The target is a DUF4406 domain-containing protein from Prevotella.

Target sequence: MNKRVYISLPITGRELEERRAYADKAAEKIREKSLDKEKIKTITPFEINEDPSLPYSQLMGKDIAALLECSAILLCKGWEKSKGCRLEKATADIYDLEILFEE

Starting minibinder sequence: NKELEKEKEKAQKEGNKIFDKAVFRVLKAAKKKTAGSSDKTAIVKLIVAFAEIADNIEPKESVSKEKFDAKELEKELNKAADEIIKEIESQ

Folding the sequences together gives this model.
């Protein structure tokens, strides 16, 4: 059984390459928690949107669409103050996705 | 100046709660409309449209005028949410 986890992290107002590295590391850490019965796959906003210069609605629309294909969300530190992360968490809650928090 | 910083933090938290409540209302309508459907494209666009409208309503410069009005913010966000919900339901 495969479990796909969407990586939710604050990006706006931060240095993009640092955020990309953070997202990749968070994704790697959660994938290491895979079990023989349940392999964990991940997707990050940077994998969904290769061009961060696109209009916000286009970027967020693709992110939400990808999230709805996942079974879980990982909320990275700082998510509480990020409108994007809070929207993603609320979406995951309403659509009954598993909610995971970064330690 | 600590009292000013406390007031700003309290206003931000209250604004976030009001924002999140309105988002929740829109998302409930979206889920109800998309129940059992594999094509969510139009509904996702409406969710994001609401998030953009809500972001533009929230005062980003509230610190400069200290004119945070929770009642007015809630009124404007609920009006926007009602309009988006109506469009979702018509899909």
């Amino acid at each position: 059984m495969n479990k796909r986890v969407y990586i939710s992290l604050p990006i706006t107002g931060r240095e993009l390459e640092e955020r990309r590295a953070y997202a990749d590391k968070a994704a790697e850490k959660i994938r290491e928690k895979s079990l023989d019965k349940e392999k964990i796959k991940t997707i990050t906003p940077f994998e969904i949107n290769e061009d961060p210069s696109l209009p916000y609605s286009q970027l967020m629309g693709k992110d939400i669409a990808a999230l709805l294909e996942c079974s879980a969300i990982l909320l990275c530190k700082g998510w509480e103050k990020s409108k994007g992360c809070r929207l993603e968490k609320a979406t995951a809650d309403i659509y009954d996705l598993e909610i995971l928090f970064e330690e | 100046n600590k009292e000013l910083e406390k007031e700003k933090e309290k206003a931000q938290k209250e604004g976030n709660k009001i924002f999140d409540k309105a988002v929740f209302r829109v998302l409930k309508a979206a889920k109800k409309k998309t129940a059992g459907s594999s094509d969510k494209t139009a509904i996702v666009k409406l969710i994001v449209a609401f998030a953009e409208i809500a972001d533009n309503i929230e005062p980003k410069e509230s610190v400069s005028k200290e004119k945070f009005d929770a009642k007015e913010l809630e009124k404007e966000l609920n009006k926007a949410a009602d309009e988006i919900i109506k469009e979702i339901e018509s899909q």

Every structure and binding outcome discussed here is a computational prediction, with no measurement behind it.

## D20R and K31A

What happens when the binder's first helix takes the substitutions D20R and K31A? The variant underperforms the starting design in silico by a wide margin. Binder D20 originally forms a salt bridge with target R86. Binder K31 lies against target I94 and Y95, hydrogen-bonds to the I94 backbone and pairs with D96. The variant cannot be placed reliably, perhaps because one arginine now faces another while alanine gives up the lysine's reach. The starting design remains the current lead.

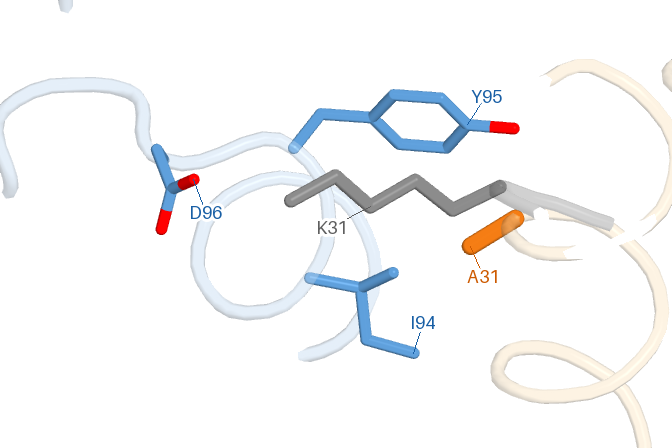
Binder K31A is shown beside target I94, Y95 and D96, with the old side chain gray, the new one orange and target residues blue. The close-ups each come from a single predicted structure, whose polar contacts are dashed; a bond that most other predictions lack is treated as absent in the text.

## D39T and E52F

How about D39T in a loop, with E52F in the second helix? This is a much poorer predicted binder. Binder position 39 has no lasting contact with either side chain. Binder E52 rests against target Y56 and S57, whereas phenylalanine finds no steady partner. That loss may matter more than the extra packing between binder D20 and target R86.

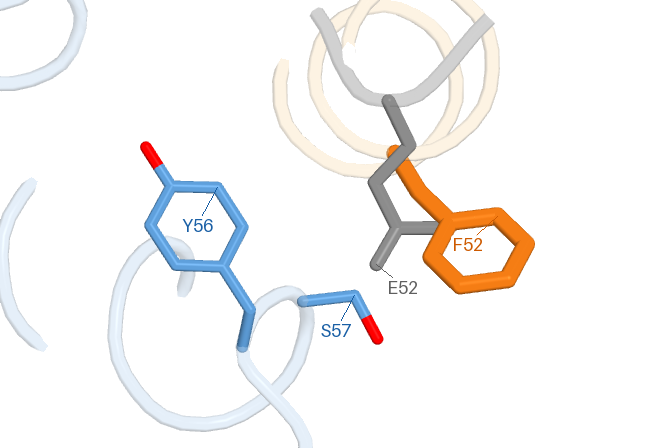
Binder E52F appears with target Y56 and S57.

## K28V and A30W

Does the first helix suit the more hydrophobic pair K28V and A30W? The combination is computed to be highly unfavorable. Binder K28 only grazes target I94, as binder A30 does target Y95, yet replacing them leaves no convincing bound arrangement. Tryptophan may be too bulky, or valine may weaken the helix, but such light contacts do not settle the cause.

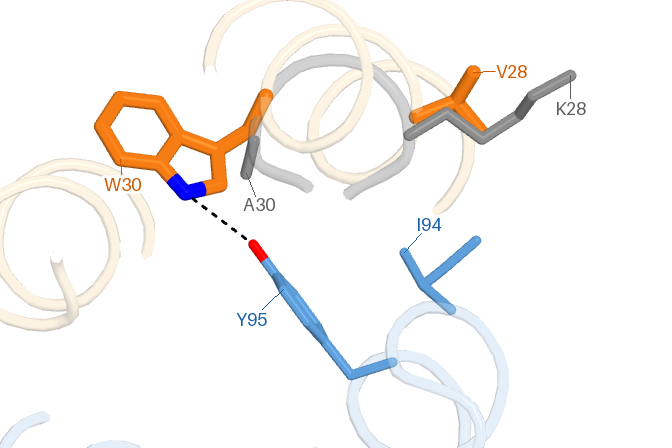
Binder K28V and A30W are drawn near target I94 and Y95.

## A30L and V44I

What follows from enlarging a side chain on each of the first two helices, through A30L and V44I? The variant is expected to be a weaker binder. Binder L30 brushes target Y95 just as alanine does. Binder V44 sits against target G61 and I64; isoleucine keeps G61 but trades I64 for A65 and L68. Elsewhere, packing is gained at target R86 and L87, but binder T34 loses its hydrogen bond to target Y95 and binder E52 leaves target Y56, suggesting a shifted fit.

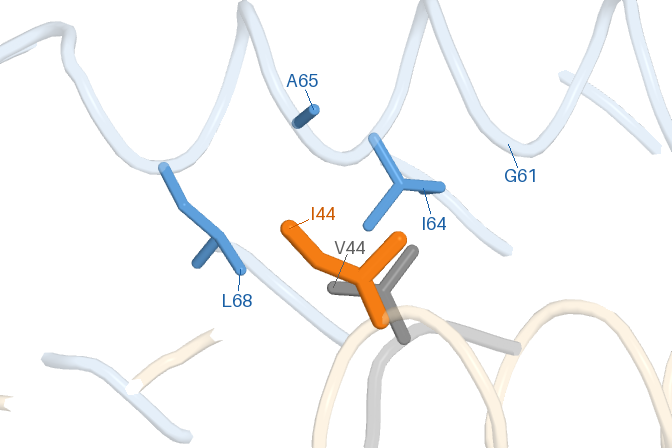
Binder V44I is shown among target G61, I64, A65 and L68.

## D20Y and K31W

Can aromatic rings replace charges on the first helix, as in D20Y and K31W? This variant greatly underperforms the current lead in silico, and its position on the target is uncertain. Neither ring can reproduce the original salt bridges to target R86 and D96, a plausible cost that cannot be divided between the two substitutions.

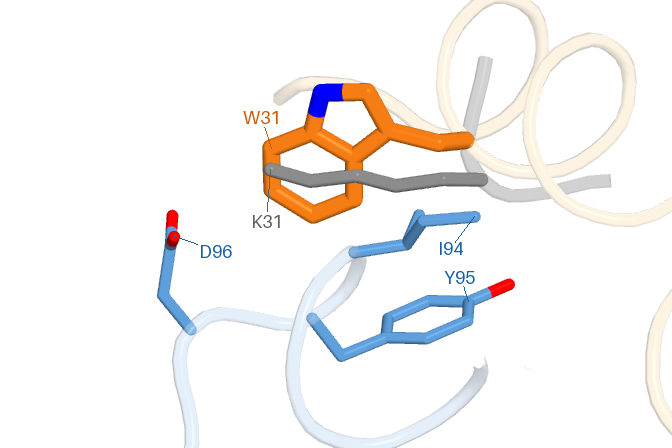
Binder K31W appears beside target I94, Y95 and D96.

## K31L and D55L

What if the first two helices each receive a leucine, with K31L and D55L? The result is a poorer predicted binder. Binder L31 still lies against target I94 and Y95, but lacks the lysine's hydrogen bond and its salt bridge to target D96. Binder L55 touches target Y56 and K83, where aspartate pairs with the K83 charge. Nonpolar contact apparently does not make up for these polar interactions.

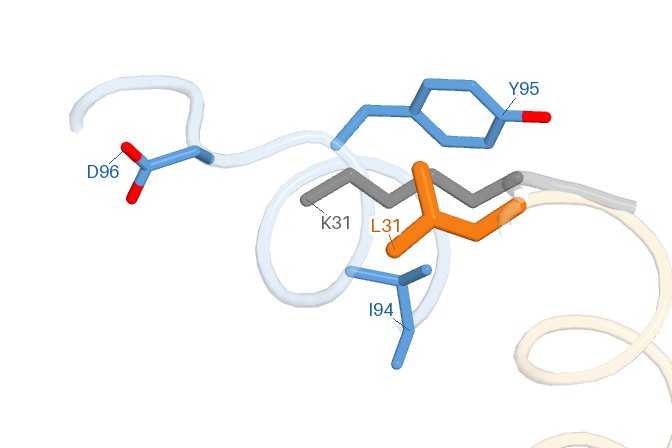
Binder K31L is drawn with target I94, Y95 and D96.

## N16H and A30K

How does the first helix respond to N16H and A30K? Binding is expected to be far weaker, and no dependable complex emerges. In the current lead, binder N16 leans on and hydrogen-bonds to target R86, while binder A30 skims target Y95. Histidine may miss the amide's geometry, or lysine may be awkward in alanine's small space.

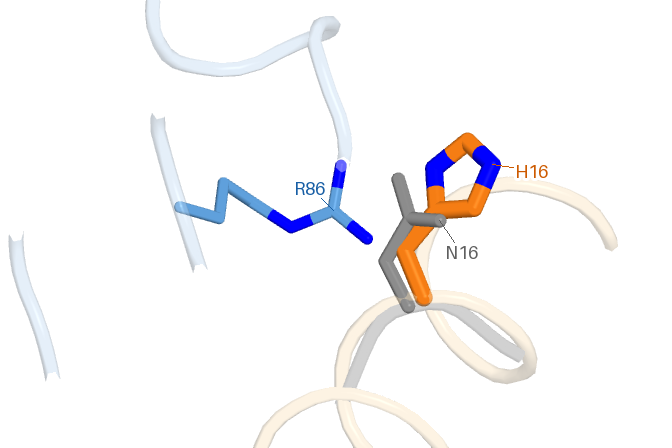
Binder N16H is shown near target R86, with the variant overlaid on the earlier design's pose.

## L27S and K31F

What comes of L27S and K31F, a turn apart on the first helix? They are computed to be strongly unfavorable together. Binder L27 normally nestles against target A90, T91 and I94, next to the contacts of binder K31. The variant has no well-defined placement. Serine probably leaves that patch uncovered, and phenylalanine offers target D96 no opposite charge.

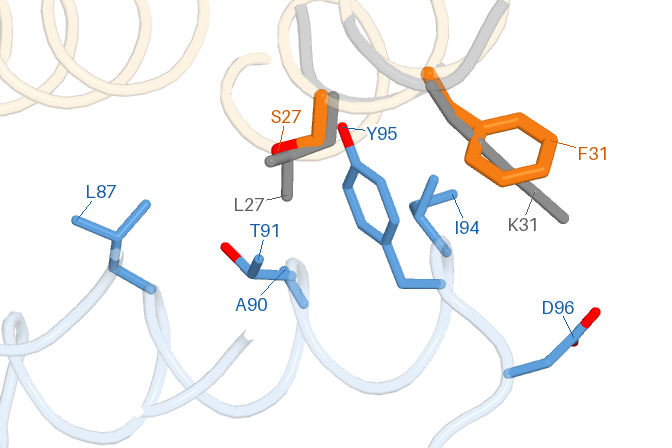
Binder L27S and K31F appear with target L87, A90, T91, I94, Y95 and D96.

## V44M and E52Y

Do V44M and E52Y suit the second helix? The variant underperforms in silico. Methionine meets target A65 and L68 instead of valine's partners, G61 and I64. Tyrosine holds no consistent contact, giving up the glutamate's packing against target Y56 and S57. Either departure could account for the decline.

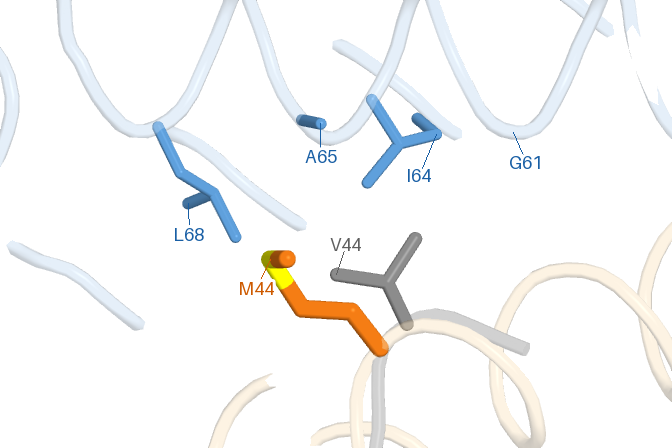
Binder V44M is drawn among target G61, I64, A65 and L68.

## V48W and A51Y

What does the second helix make of two large rings, V48W and A51Y? This variant is expected to bind more weakly. Tryptophan retains valine's contacts with target S57 and M60 and adds G61 and L87. Binder A51 hardly reaches target L87, whereas tyrosine presses against K83, G84 and L87 and hydrogen-bonds to the G84 backbone. Although binder E52 loses target Y56, the mostly richer contacts do not explain the outcome.

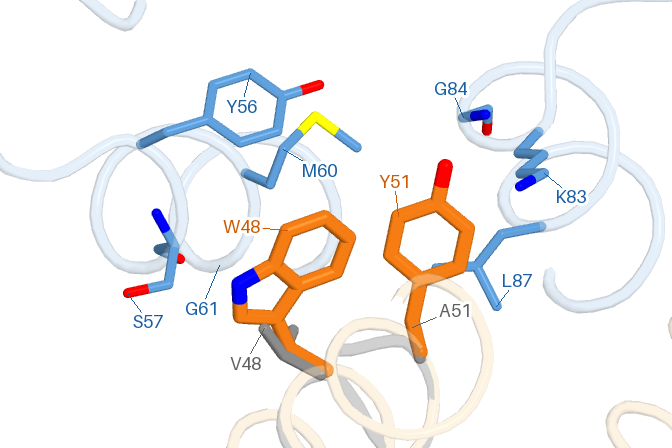
Binder V48W and A51Y are shown with target residues including S57, M60, G61, K83, G84 and L87.

## V23L and D55Q

Where do V23L on the first helix and D55Q on the second take the design? The variant outperforms the current lead in silico and replaces it, carrying both substitutions forward. Binder V23 only skims target L87 and A90, while the longer leucine settles against both. Binder Q55 exchanges the salt bridge with target K83 for a hydrogen bond to target Y56. Binder K31 also gains a backbone hydrogen bond to target Y95, and binder F19 leaves target K83. Fuller hydrophobic packing is a likely contributor, though neither substitution is tested alone.

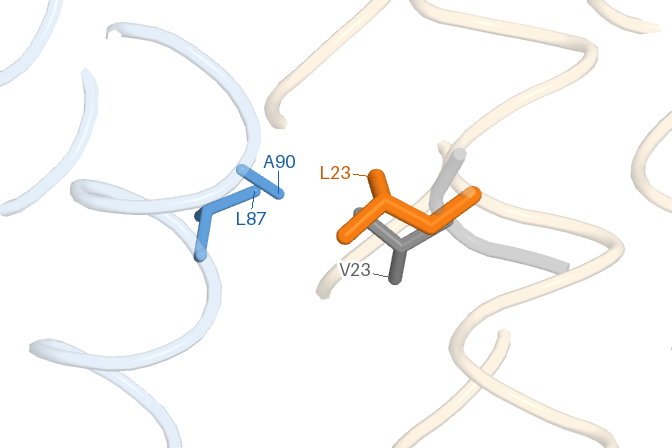
Binder V23L appears beside target L87 and A90.

## N16Q and L27T

What is the effect of N16Q and L27T, both on the first helix? They give a much poorer predicted binder, with no trustworthy docking position. In the current lead, binder N16 rests on target R86 and binder L27 covers target A90, T91 and I94. Threonine may be too short and polar for that surface, and glutamine's extra length may misplace the amide.

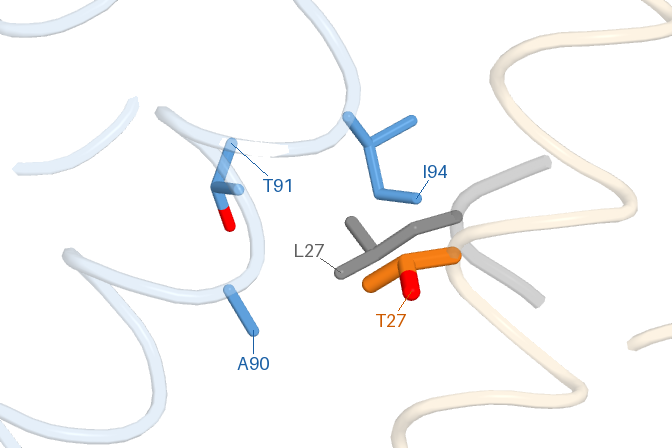
Binder L27T is drawn with target A90, T91 and I94.

## F24Y and Q55D

Suppose the first helix takes F24Y while Q55D restores the second helix's aspartate: what then? This is a better predicted binder, and it becomes the current lead. Binder Y24 preserves phenylalanine's packing against target A90 and I94, adding contact and a hydrogen bond with D93. Binder D55 gives up the hydrogen bond to target Y56 and recovers its salt bridge with K83. The added hydroxyl, the restored charge or both could be responsible.

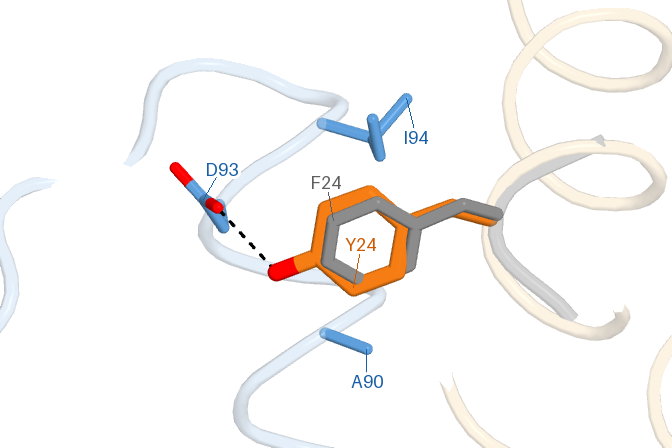
Binder F24Y is shown beside target A90, D93 and I94.

## L27Y and E58S

How do L27Y on the first helix and E58S in a loop fare? The pair is computed to be very unfavorable. Tyrosine keeps leucine's partners, reaches target L87 and hydrogen-bonds to T91; binder A51 also gains target L87. However, serine forfeits the salt bridge from binder E58 to target K83. Binder K28 loses its packing against target I94, and binder A30 and K31 lose backbone hydrogen bonds to target Y95, suggesting that the ring may displace the helix.

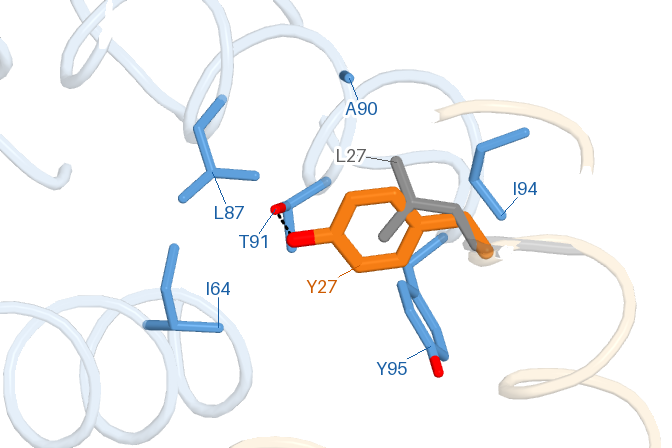
Binder L27Y appears among target I64, L87, A90, T91, I94 and Y95.

## Y24S and E52F

What if the first helix gives up a ring through Y24S and the second acquires one through E52F? The variant is expected to be a weaker binder. Serine scarcely reaches target I94, losing tyrosine's packing and its hydrogen bond to target D93. Binder F52 contacts target Y56 and S57, where the current lead's glutamate meets only S57, but this apparently does not compensate.

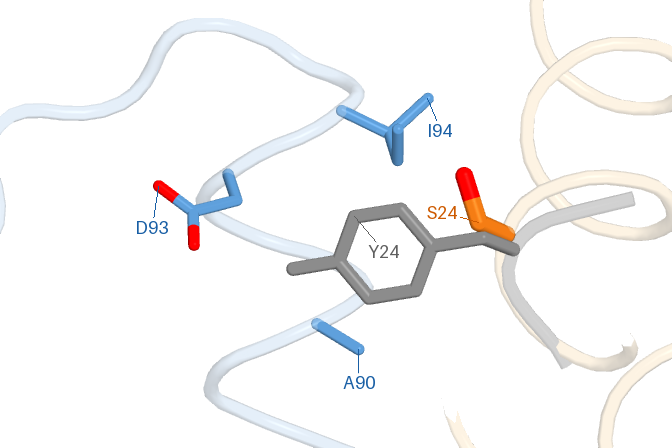
Binder Y24S is drawn near target A90, D93 and I94.

## Y24N and K28R

And what about Y24N with K28R, one turn along the first helix? This variant performs about the same in silico, so the current lead stays. Of tyrosine's partners, asparagine retains only target I94, which binder R28 contacts just as lysine does. Binder N16 also loses its hydrogen bond to target R86. The contacts leave this tolerance unexplained, but tyrosine appears dispensable in this combination.

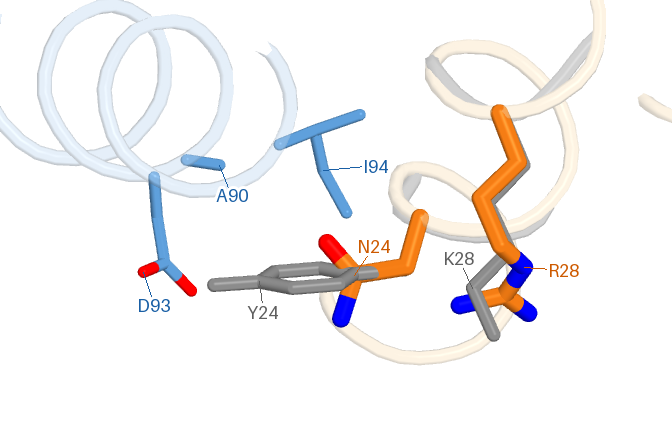
Binder Y24N and K28R are shown with target A90, D93 and I94.

## V48F and E52I

How does a more hydrophobic second helix behave, given V48F and E52I? It underperforms heavily in silico. Binder position 48 moves from target S57 and M60 to M60 and G61, while binder position 52 leaves target S57 and merely brushes Y56. Binder A30 also loses its backbone hydrogen bond to target Y95, so the disturbance may extend to the first helix.

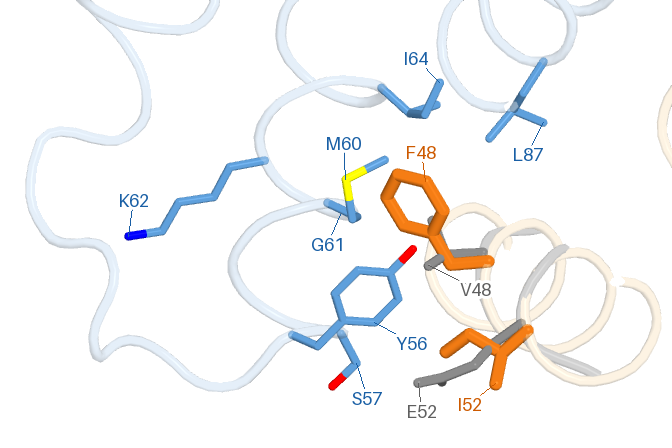
Binder V48F and E52I appear with target residues including Y56, S57, M60 and G61.

## L27E and V48I

What results from L27E on the first helix and V48I on the second? Predicted binding is much poorer. Glutamate keeps target T91 and I94 but loses A90, and isoleucine keeps target S57 but loses M60. Binder Y24 parts from target A90 and D93, although binder E9 gains a salt bridge with target K81. Putting a charge on a largely nonpolar patch is one likely penalty.

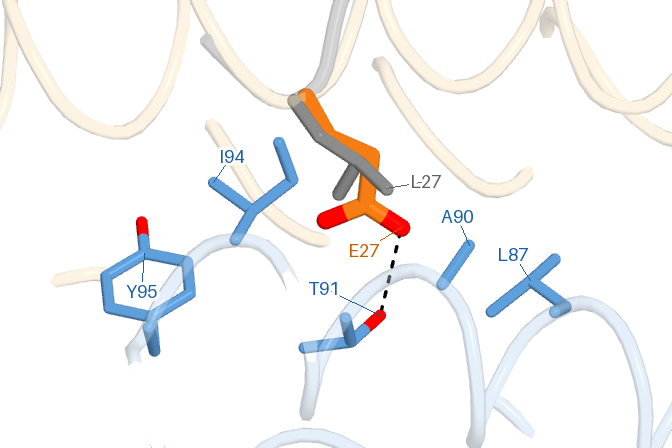
Binder L27E is drawn among target L87, A90, T91, I94 and Y95.

## L23K and L27F

Can the first helix exchange two leucines through L23K and L27F? The variant is expected to be a far weaker binder, and no reliable binding geometry is found. Together, the leucines cover target L87, A90, T91 and I94. Lysine would bring charge to this surface, and a rigid ring may fit less well than leucine.

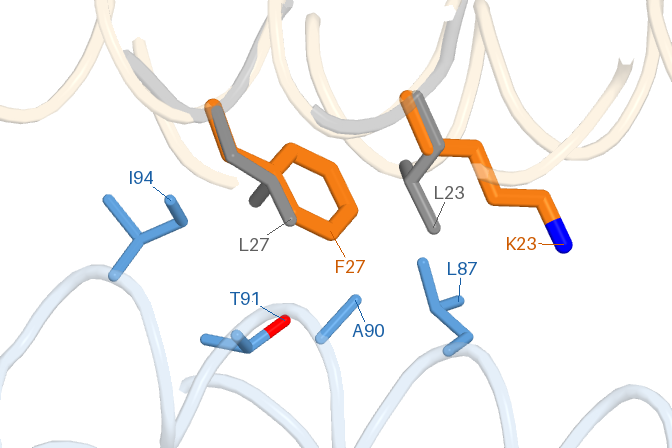
Binder L23K and L27F are shown beside target L87, A90, T91 and I94.

## What this target wants

The best design overall is the variant produced by F24Y and Q55D. It differs from the start only by V23L and F24Y, and is a far better predicted binder, with a confidently modelled interface.

Final sequence: NKELEKEKEKAQKEGNKIFDKALYRVLKAAKKKTAGSSDKTAIVKLIVAFAEIADNIEPKESVSKEKFDAKELEKELNKAADEIIKEIESQ

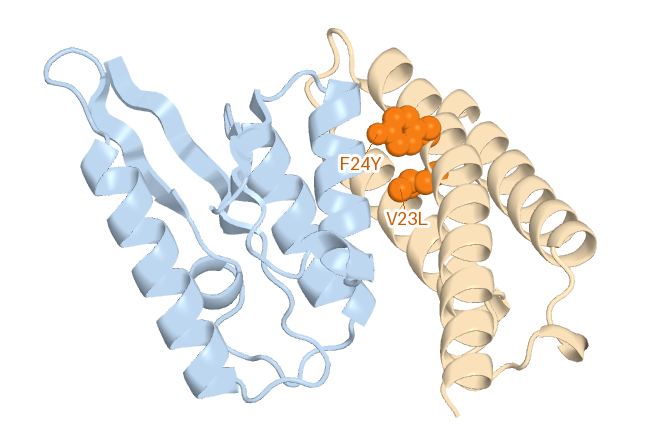
The final complex shows the target in pale blue and the binder in pale orange, with the V23L and F24Y side chains as orange spheres.

The predictions favor a hydrophobic center on the binder's first helix, with L23 and L27 covering target L87, A90, T91 and I94. Binder Y24 extends this patch and hydrogen-bonds to target D93, although asparagine does about as well when accompanied by binder R28. Further along, binder K28, A30, K31 and T34 hold the region around target I94 and Y95. On the second helix, the preference is for compact valines, binder V44 against target G61 and I64 and binder V48 against target S57 and M60, with binder E52 alongside.

Around that center, the predictions favor complementary polar groups: binder N16 and D20 for target R86, binder K31 for target D96, and binder D55 and E58 for target K83. They generally disfavor removing those charges, placing polar or aromatic side chains at binder position 27, or adding bulk at binder positions 30, 44, 48 and 51. Because every variant changes two residues, these preferences for individual positions remain inferences.